Mutations in a minibinder against a GIY-YIG nuclease family protein

The starting design was a helical, 93-residue minibinder that lay across a positively charged face of a GIY-YIG nuclease family protein from Alphaproteobacteria. All structures and binding effects were computed, not measured, and may be mistaken.

Target sequence: MRPQKEQARQIKSIFSELIREPLQKFPKQGERLEAPTEHGVYIIYSPGGNVMHVGRTLRGGKGLQRRLKNHLYGRSSFVRLHMDGMSYKLRRGYAFRCLSVKNARQRALLEAYAIGVLCPKHIGLGDESSLTG

Starting binder sequence: MTEEERDMLHDRLFNLMLDQFLAKLRKYMAANGGEISLATARRMKEEHKAEFRAAMSGKYAAEDLDTVLRDFDWYLGSYLDGDDESDILELLQ

Modelled complex:
Amino acid sequence: MRPQKEQARQIKSIFSELIREPLQKFPKQGERLEAPTEHGVYIIYSPGGNVMHVGRTLRGGKGLQRRLKNHLYGRSSFVRLHMDGMSYKLRRGYAFRCLSVKNARQRALLEAYAIGVLCPKHIGLGDESSLTG
Amino acid sequence: MTEEERDMLHDRLFNLMLDQFLAKLRKYMAANGGEISLATARRMKEEHKAEFRAAMSGKYAAEDLDTVLRDFDWYLGSYLDGDDESDILELLQ
Repeated sequence: MRPQKEQARQIKSIFSELIREPLQKFPKQGERLEAPTEHGVYIIYSPGGNVMHVGRTLRGGKGLQRRLKNHLYGRSSFVRLHMDGMSYKLRRGYAFRCLSVKNARQRALLEAYAIGVLCPKHIGLGDESSLTG
Repeated sequence: MTEEERDMLHDRLFNLMLDQFLAKLRKYMAANGGEISLATARRMKEEHKAEFRAAMSGKYAAEDLDTVLRDFDWYLGSYLDGDDESDILELLQ
């Protein structure tokens, strides 16, 4: 078995798990965001169901709950760059799916695969020229 | 006040409160060789909560401030409630 072909098969399988996770709304005021404390990959959806953002947690950071909490409280580049800092809108019908994924390489590959498949409206690029180039 | 307007107010007050607190942490660290203990950061958090409530109590309803202060605690808990002082540096990024 070729290792790269097996990895691609694994990533497609994990992606199938991710998109089958329950769609969870971002919480209303007074409710807490419920998400795993483990590392993983997540998808943010608009109220109309459009995929807005795909992201992952990094080894040097914390798990999914802290990452999604940072979105909810406007402490992420996604909210600053793509929602004009208006994080309160996440409470107005935005939703997410997330999946715990322990292995850092699998998170990176899964994120890349999910971005290519889902074509999110916003991609977390440091330099927009790489997207157009 | 609509639900959306209340969400906007909550978001604005939370971020005002958090920005003020982070500024206090940065000022403290600058005066103390770039260092701060978790115990000191937690003490400063509690002091800031009392100061923020006192400053805002004549301007906003107590229940709205209660919600903001609760979320302030919850947000900061993932940074300050553990044993890893490097979480403070991540918070200030």

Binder helix 1 ran past target Gln29, Tyr88 and Arg92 toward Arg75. Helix 3 lay against the target helix bearing Arg66, Lys69, Asn70 and Tyr73, and helix 4 formed salt bridges with target Lys62 and Arg66.

Round 1 made R6K in helix 1, where the Arg6 backbone hydrogen-bonded to target Gln29. Judged against the starting design, it conferred no clear change in predicted binding and was not kept. Lysine retained the bond, which needs no particular side chain.

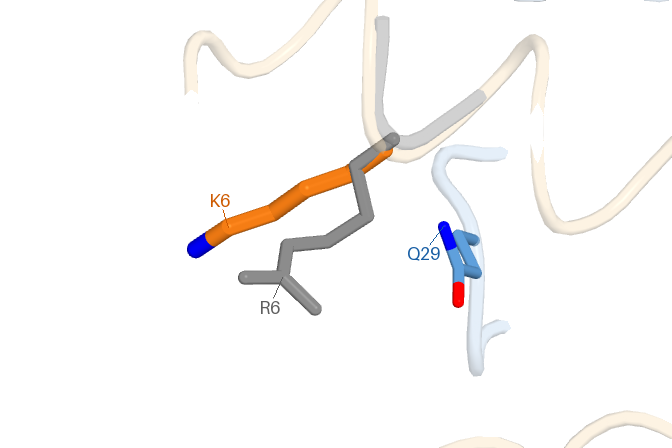
R6K beside target Gln29, with the old side chain gray, the new one orange and target residues blue. In every panel, a dashed line is a polar contact in that particular model; the text counts only contacts that most of the models share.

Round 2 made Y75E in helix 3, replacing a tyrosine that hydrogen-bonded to target Asn70 and rested on Tyr73 and Arg75. The variant was predicted to associate less readily. Glutamate formed salt bridges with target Arg66 and Lys69, but both it and helix 1 lost contact with target Arg75. The added charge apparently could not replace the ring's packing.

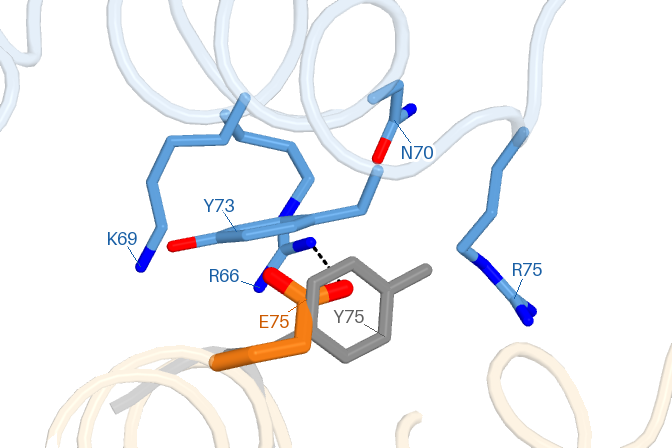
Y75E with target Arg66, Lys69, Asn70, Tyr73 and Arg75.

Round 3 paired R6T, beside target Gln29, with D87W in helix 4, where aspartate bridged target Lys62 and Arg66. Predicted affinity came out behind. Thr6 hardly reached the target, and Trp87 lay on target Gly61. The lost salt bridges were a plausible cause, though the mutations were not separated.

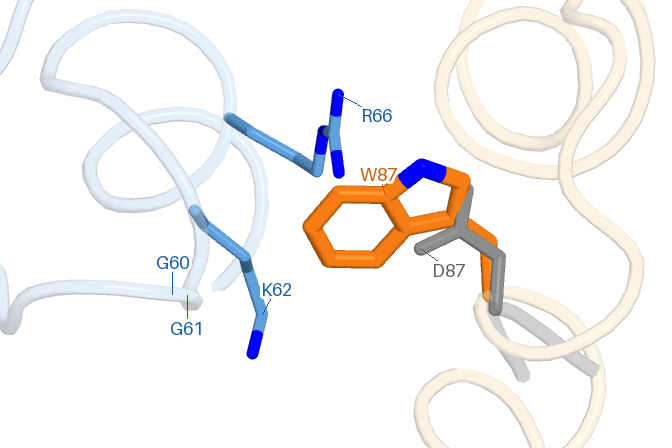
D87W with target Gly61, Lys62 and Arg66.

Round 4 altered helix 1 by D11P and L18I. Asp11 had hydrogen-bonded to target Ser87 and touched Tyr88, while Leu18 met target Arg75. The modelled grip loosened. Both positions kept their packing, but proline lost the hydrogen bond and may have strained the helix.

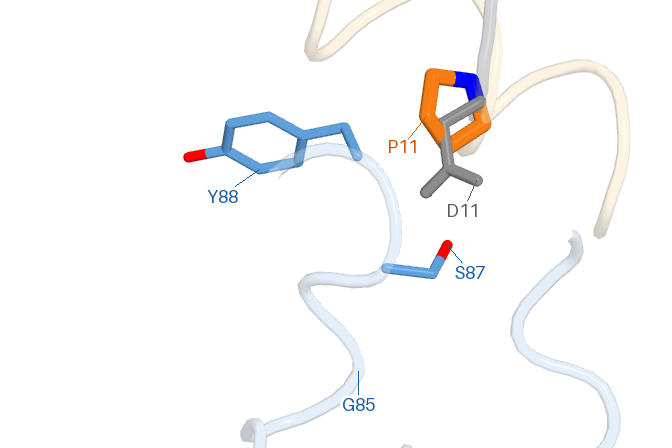
D11P with target Gly85, Ser87 and Tyr88.

Round 5 made E4M and R6L, at helix 1 residues touching target Tyr88 and Gln29, respectively. The pair conferred diminished predicted binding. Met4 shifted to target Arg92, Leu6 made no lasting contact, and binder Glu3 and Asp7 each lost a polar interaction, suggesting that this stretch suited polar side chains better.

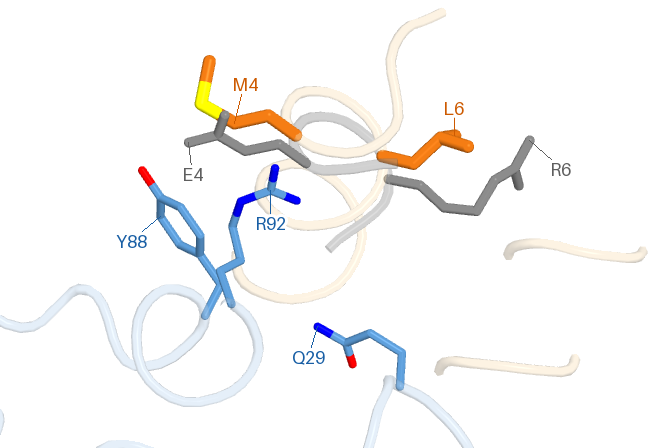
E4M and R6L with target Gln29, Tyr88 and Arg92.

Round 6 combined L18A, at the contact with target Arg75, and Y79H in helix 3, where tyrosine lay against target Arg66 and hydrogen-bonded to Asn70. The variant was expected to associate about as readily as the starting design, which remained the best design so far. Ala18 only grazed the target, while His79 kept the packing without the hydrogen bond. Neither lost interaction appeared essential.

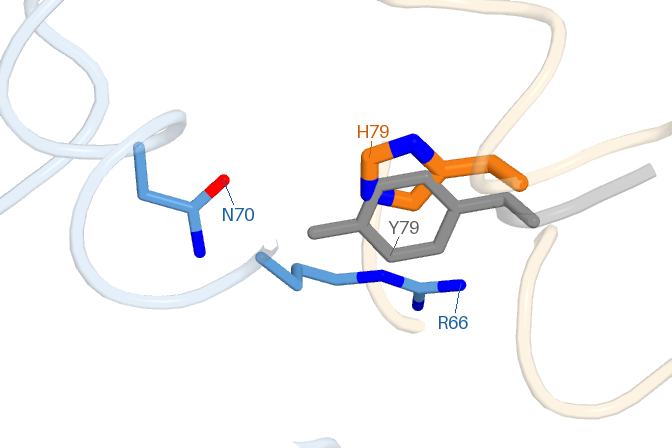
Y79H with target Arg66 and Asn70.

Round 7 made D11E, facing target Ser87 and Tyr88, and D71N in helix 3, where aspartate packed against and hydrogen-bonded to target Tyr73. Predicted affinity came out ahead, and both mutations were carried forward. Glu11 kept the earlier contacts, touched target Met86 and hydrogen-bonded to the backbone of Ser87 and Tyr88, probably owing to its longer reach. Asn71 stayed on target Tyr73 but bonded to Gln29. Either change could have outweighed the polar contacts that helix 1 lost with target Gln29 and Arg75.

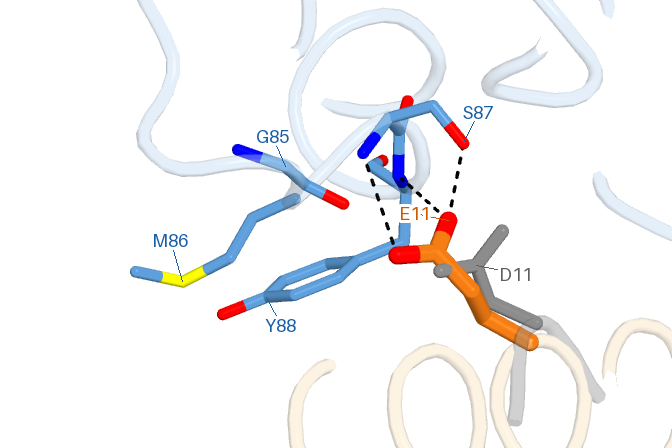
D11E with target Met86, Ser87 and Tyr88.

Round 8 altered the new design by E11R and Y75I, replacing the glutamate bonded to target Ser87 and Tyr88 and the ring resting on target Tyr73 and Arg75. The predicted grip loosened greatly. No reliable bound arrangement emerged, so contacts could not explain the result, although a positive charge seemed ill suited to this basic surface.

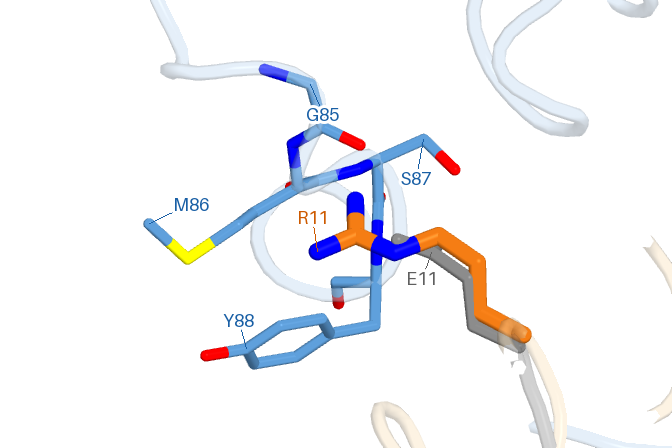
E11R, laid onto the earlier design's pose, with target Met86, Ser87 and Tyr88.

Round 9 made D84E in a binder loop, where aspartate formed a salt bridge with target Lys62. Against the best design so far, it conferred essentially no change in predicted binding and was set aside. Glutamate kept the bridge, suggesting that either length served.

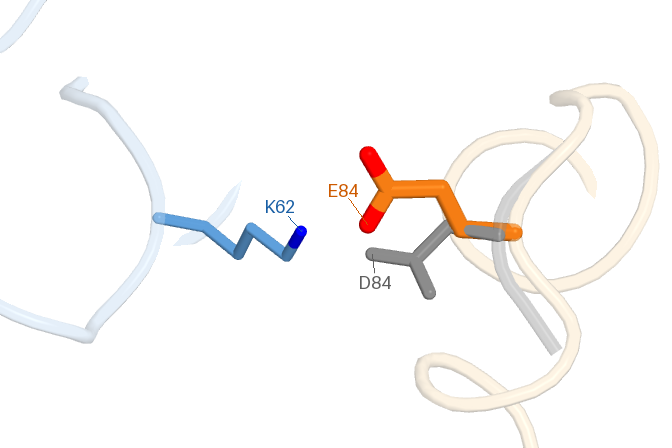
D84E with target Lys62.

Round 10 made Y75T alone, removing the ring from target Tyr73 and Arg75. The variant was predicted to associate far less readily and could not be placed on the target with confidence. Threonine was probably too small to fill the space, and it also favors helices poorly.

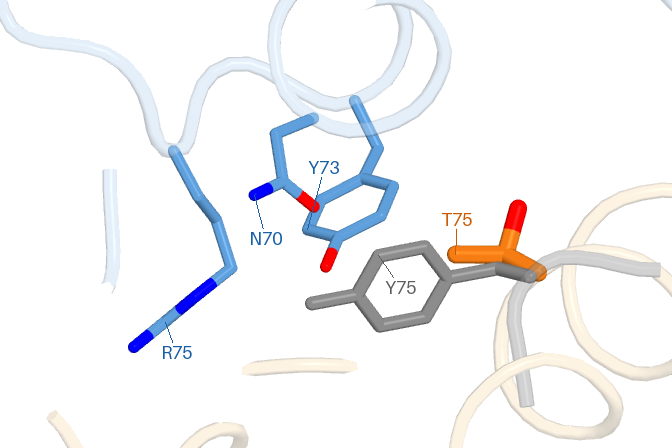
Y75T with target Asn70, Tyr73 and Arg75.

Round 11 combined Y75L, at the same site, with N15F in helix 1, where asparagine only brushed target Tyr73. Computed affinity came out far behind. Both new side chains settled on target Tyr73, but neither Leu75 nor binder Leu18 packed against target Arg75. Hydrophobic bulk alone seemed no substitute for tyrosine, though Phe15 may have contributed.

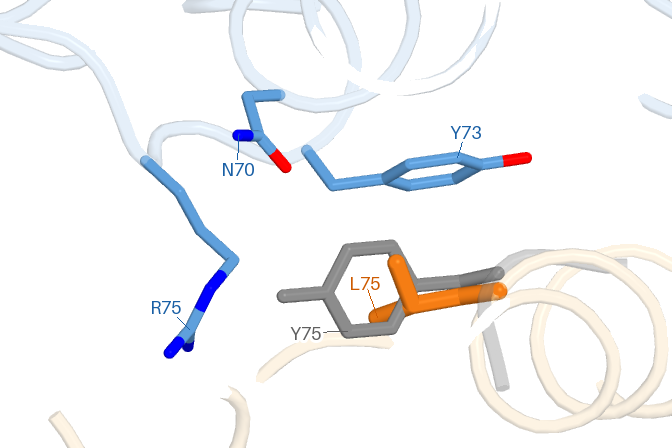
Y75L with target Asn70, Tyr73 and Arg75.

Round 12 altered the binder by Y79F and D87E. Tyr79 had contacted target Arg66 and Asn70, and Asp87 had bridged target Lys62 and Arg66. The modelled grip tightened, and both mutations were kept. Phe79 stayed on target Arg66 without the hydrogen bond to Asn70, and Glu87 preserved the salt bridges. These local contacts did not explain the gain, but binder Arg70 and Asn71 now bonded to the backbone of target Gly30, perhaps reflecting better seating of helix 3.

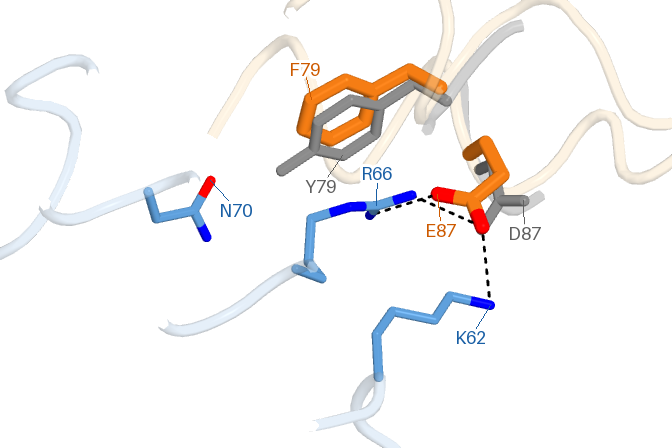
D87E and Y79F with target Lys62, Arg66 and Asn70.

Round 13 made D7P in helix 1, where aspartate touched target Tyr88 and formed a salt bridge with Arg92. The variant was expected to associate much less readily, and no dependable complex was obtained. Proline removed the charge and, lacking a backbone amide hydrogen, probably disrupted the helix.

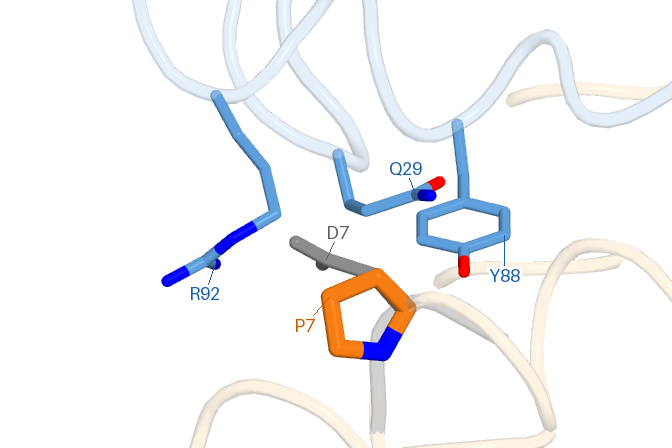
D7P, laid onto the earlier design's pose, with target Gln29, Tyr88 and Arg92.

Round 14 made E11Y and E87I, replacing the glutamates that engaged target Ser87 and Tyr88 at one site and Lys62 and Arg66 at the other. Predicted affinity fell far behind the best design so far. Tyr11 hydrogen-bonded to the backbone of target Gly85 instead, and Ile87 touched both basic residues without pairing with their charges. The loss of either carboxylate could have been responsible.

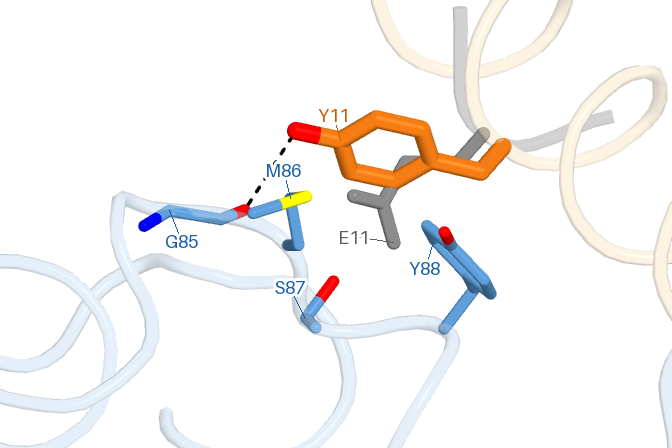
E11Y with target Gly85, Met86, Ser87 and Tyr88.

Round 15 altered the binder by E4D and R70T. Glu4 had rested on target Tyr88 and Arg92, and Arg70 had bonded to the backbone of target Gly30. The computed grip loosened sharply. Asp4 gained a salt bridge with target Arg92 but left Tyr88, and Thr70 scarcely reached target Gly30. One or both side chains were probably too short.

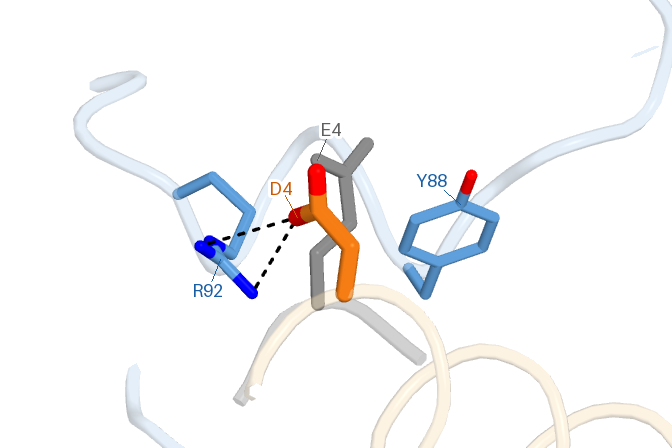
E4D with target Tyr88 and Arg92.

Round 16 made W74D in helix 3, where tryptophan lay across target loop residues Gly30, Glu31 and Arg32. It conferred improved predicted binding and was carried forward. Asp74 still touched target Arg32, formed a salt bridge and a backbone hydrogen bond with Lys69, and hydrogen-bonded to Tyr73. A small acid apparently matched these basic and polar neighbors better than a large ring did.

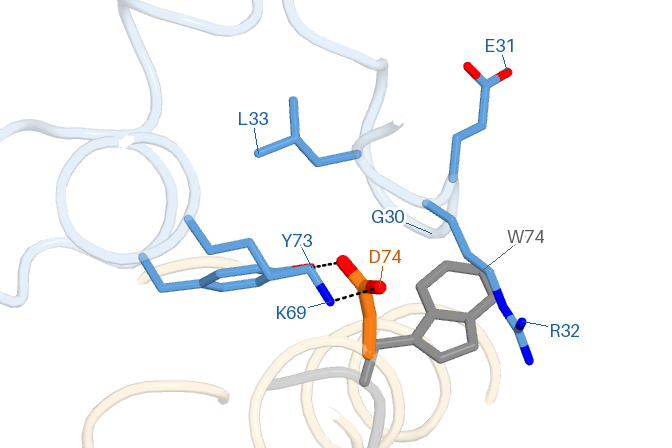
W74D with target Gly30, Glu31, Arg32, Lys69 and Tyr73.

Round 17 combined E3D in helix 1, where glutamate only skimmed target Arg92, with T67V in helix 3, where threonine touched target Gln29. The variant was predicted to associate about as readily as the best design so far and was not kept. Both contacts were unchanged, suggesting that neither the acid's length nor the threonine hydroxyl mattered much.

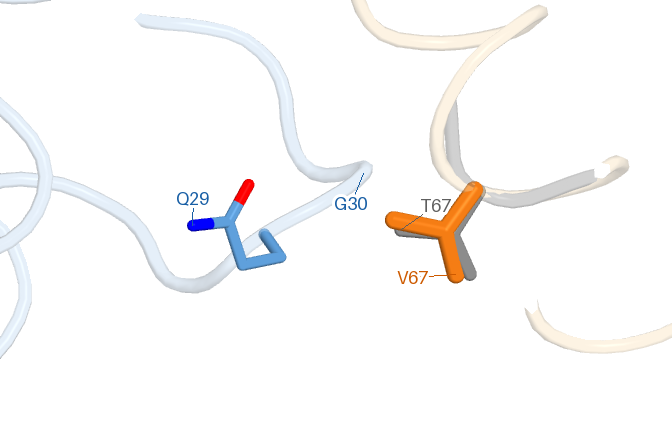
T67V with target Gln29 and Gly30.

The best design overall came from round 16. It carried D11E, D71N, W74D, Y79F and D87E, had a confidently modelled interface, and was predicted to bind far better than the starting design.

Final binder sequence: MTEEERDMLHERLFNLMLDQFLAKLRKYMAANGGEISLATARRMKEEHKAEFRAAMSGKYAAEDLDTVLRNFDDYLGSFLDGDDESEILELLQ

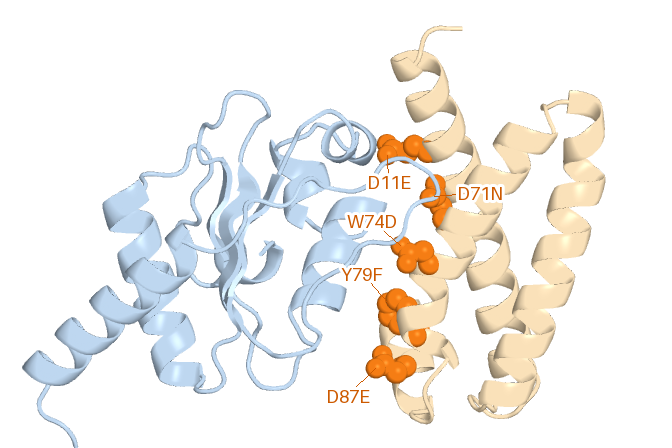
The final complex, with the target pale blue, the binder pale orange and side chains that differ from the start as orange spheres.

For this target, the predictions favor well-placed acids around an aromatic contact. On the binder, that means Asp7 facing target Arg92, Asp74 facing target Lys69, Glu87 between target Lys62 and Arg66 with support from acids at binder positions 84 and 90, and Glu11 reaching the backbone of target Ser87 and Tyr88. They favor Tyr75 against target Tyr73 and Arg75, and a ring at position 79, with no need for a hydroxyl, against target Arg66. Long side chains at binder positions 4 and 70 and asparagine at 71 also appear useful, although the evidence there, as at 11, 79 and 87, came from paired mutations.

Conservative changes at binder positions 3, 6, 67 and 84 made little predicted difference. The predictions disfavor proline within helix 1, loss of the acids at 11 and 87, and every tested replacement of Tyr75, including one that added salt bridges.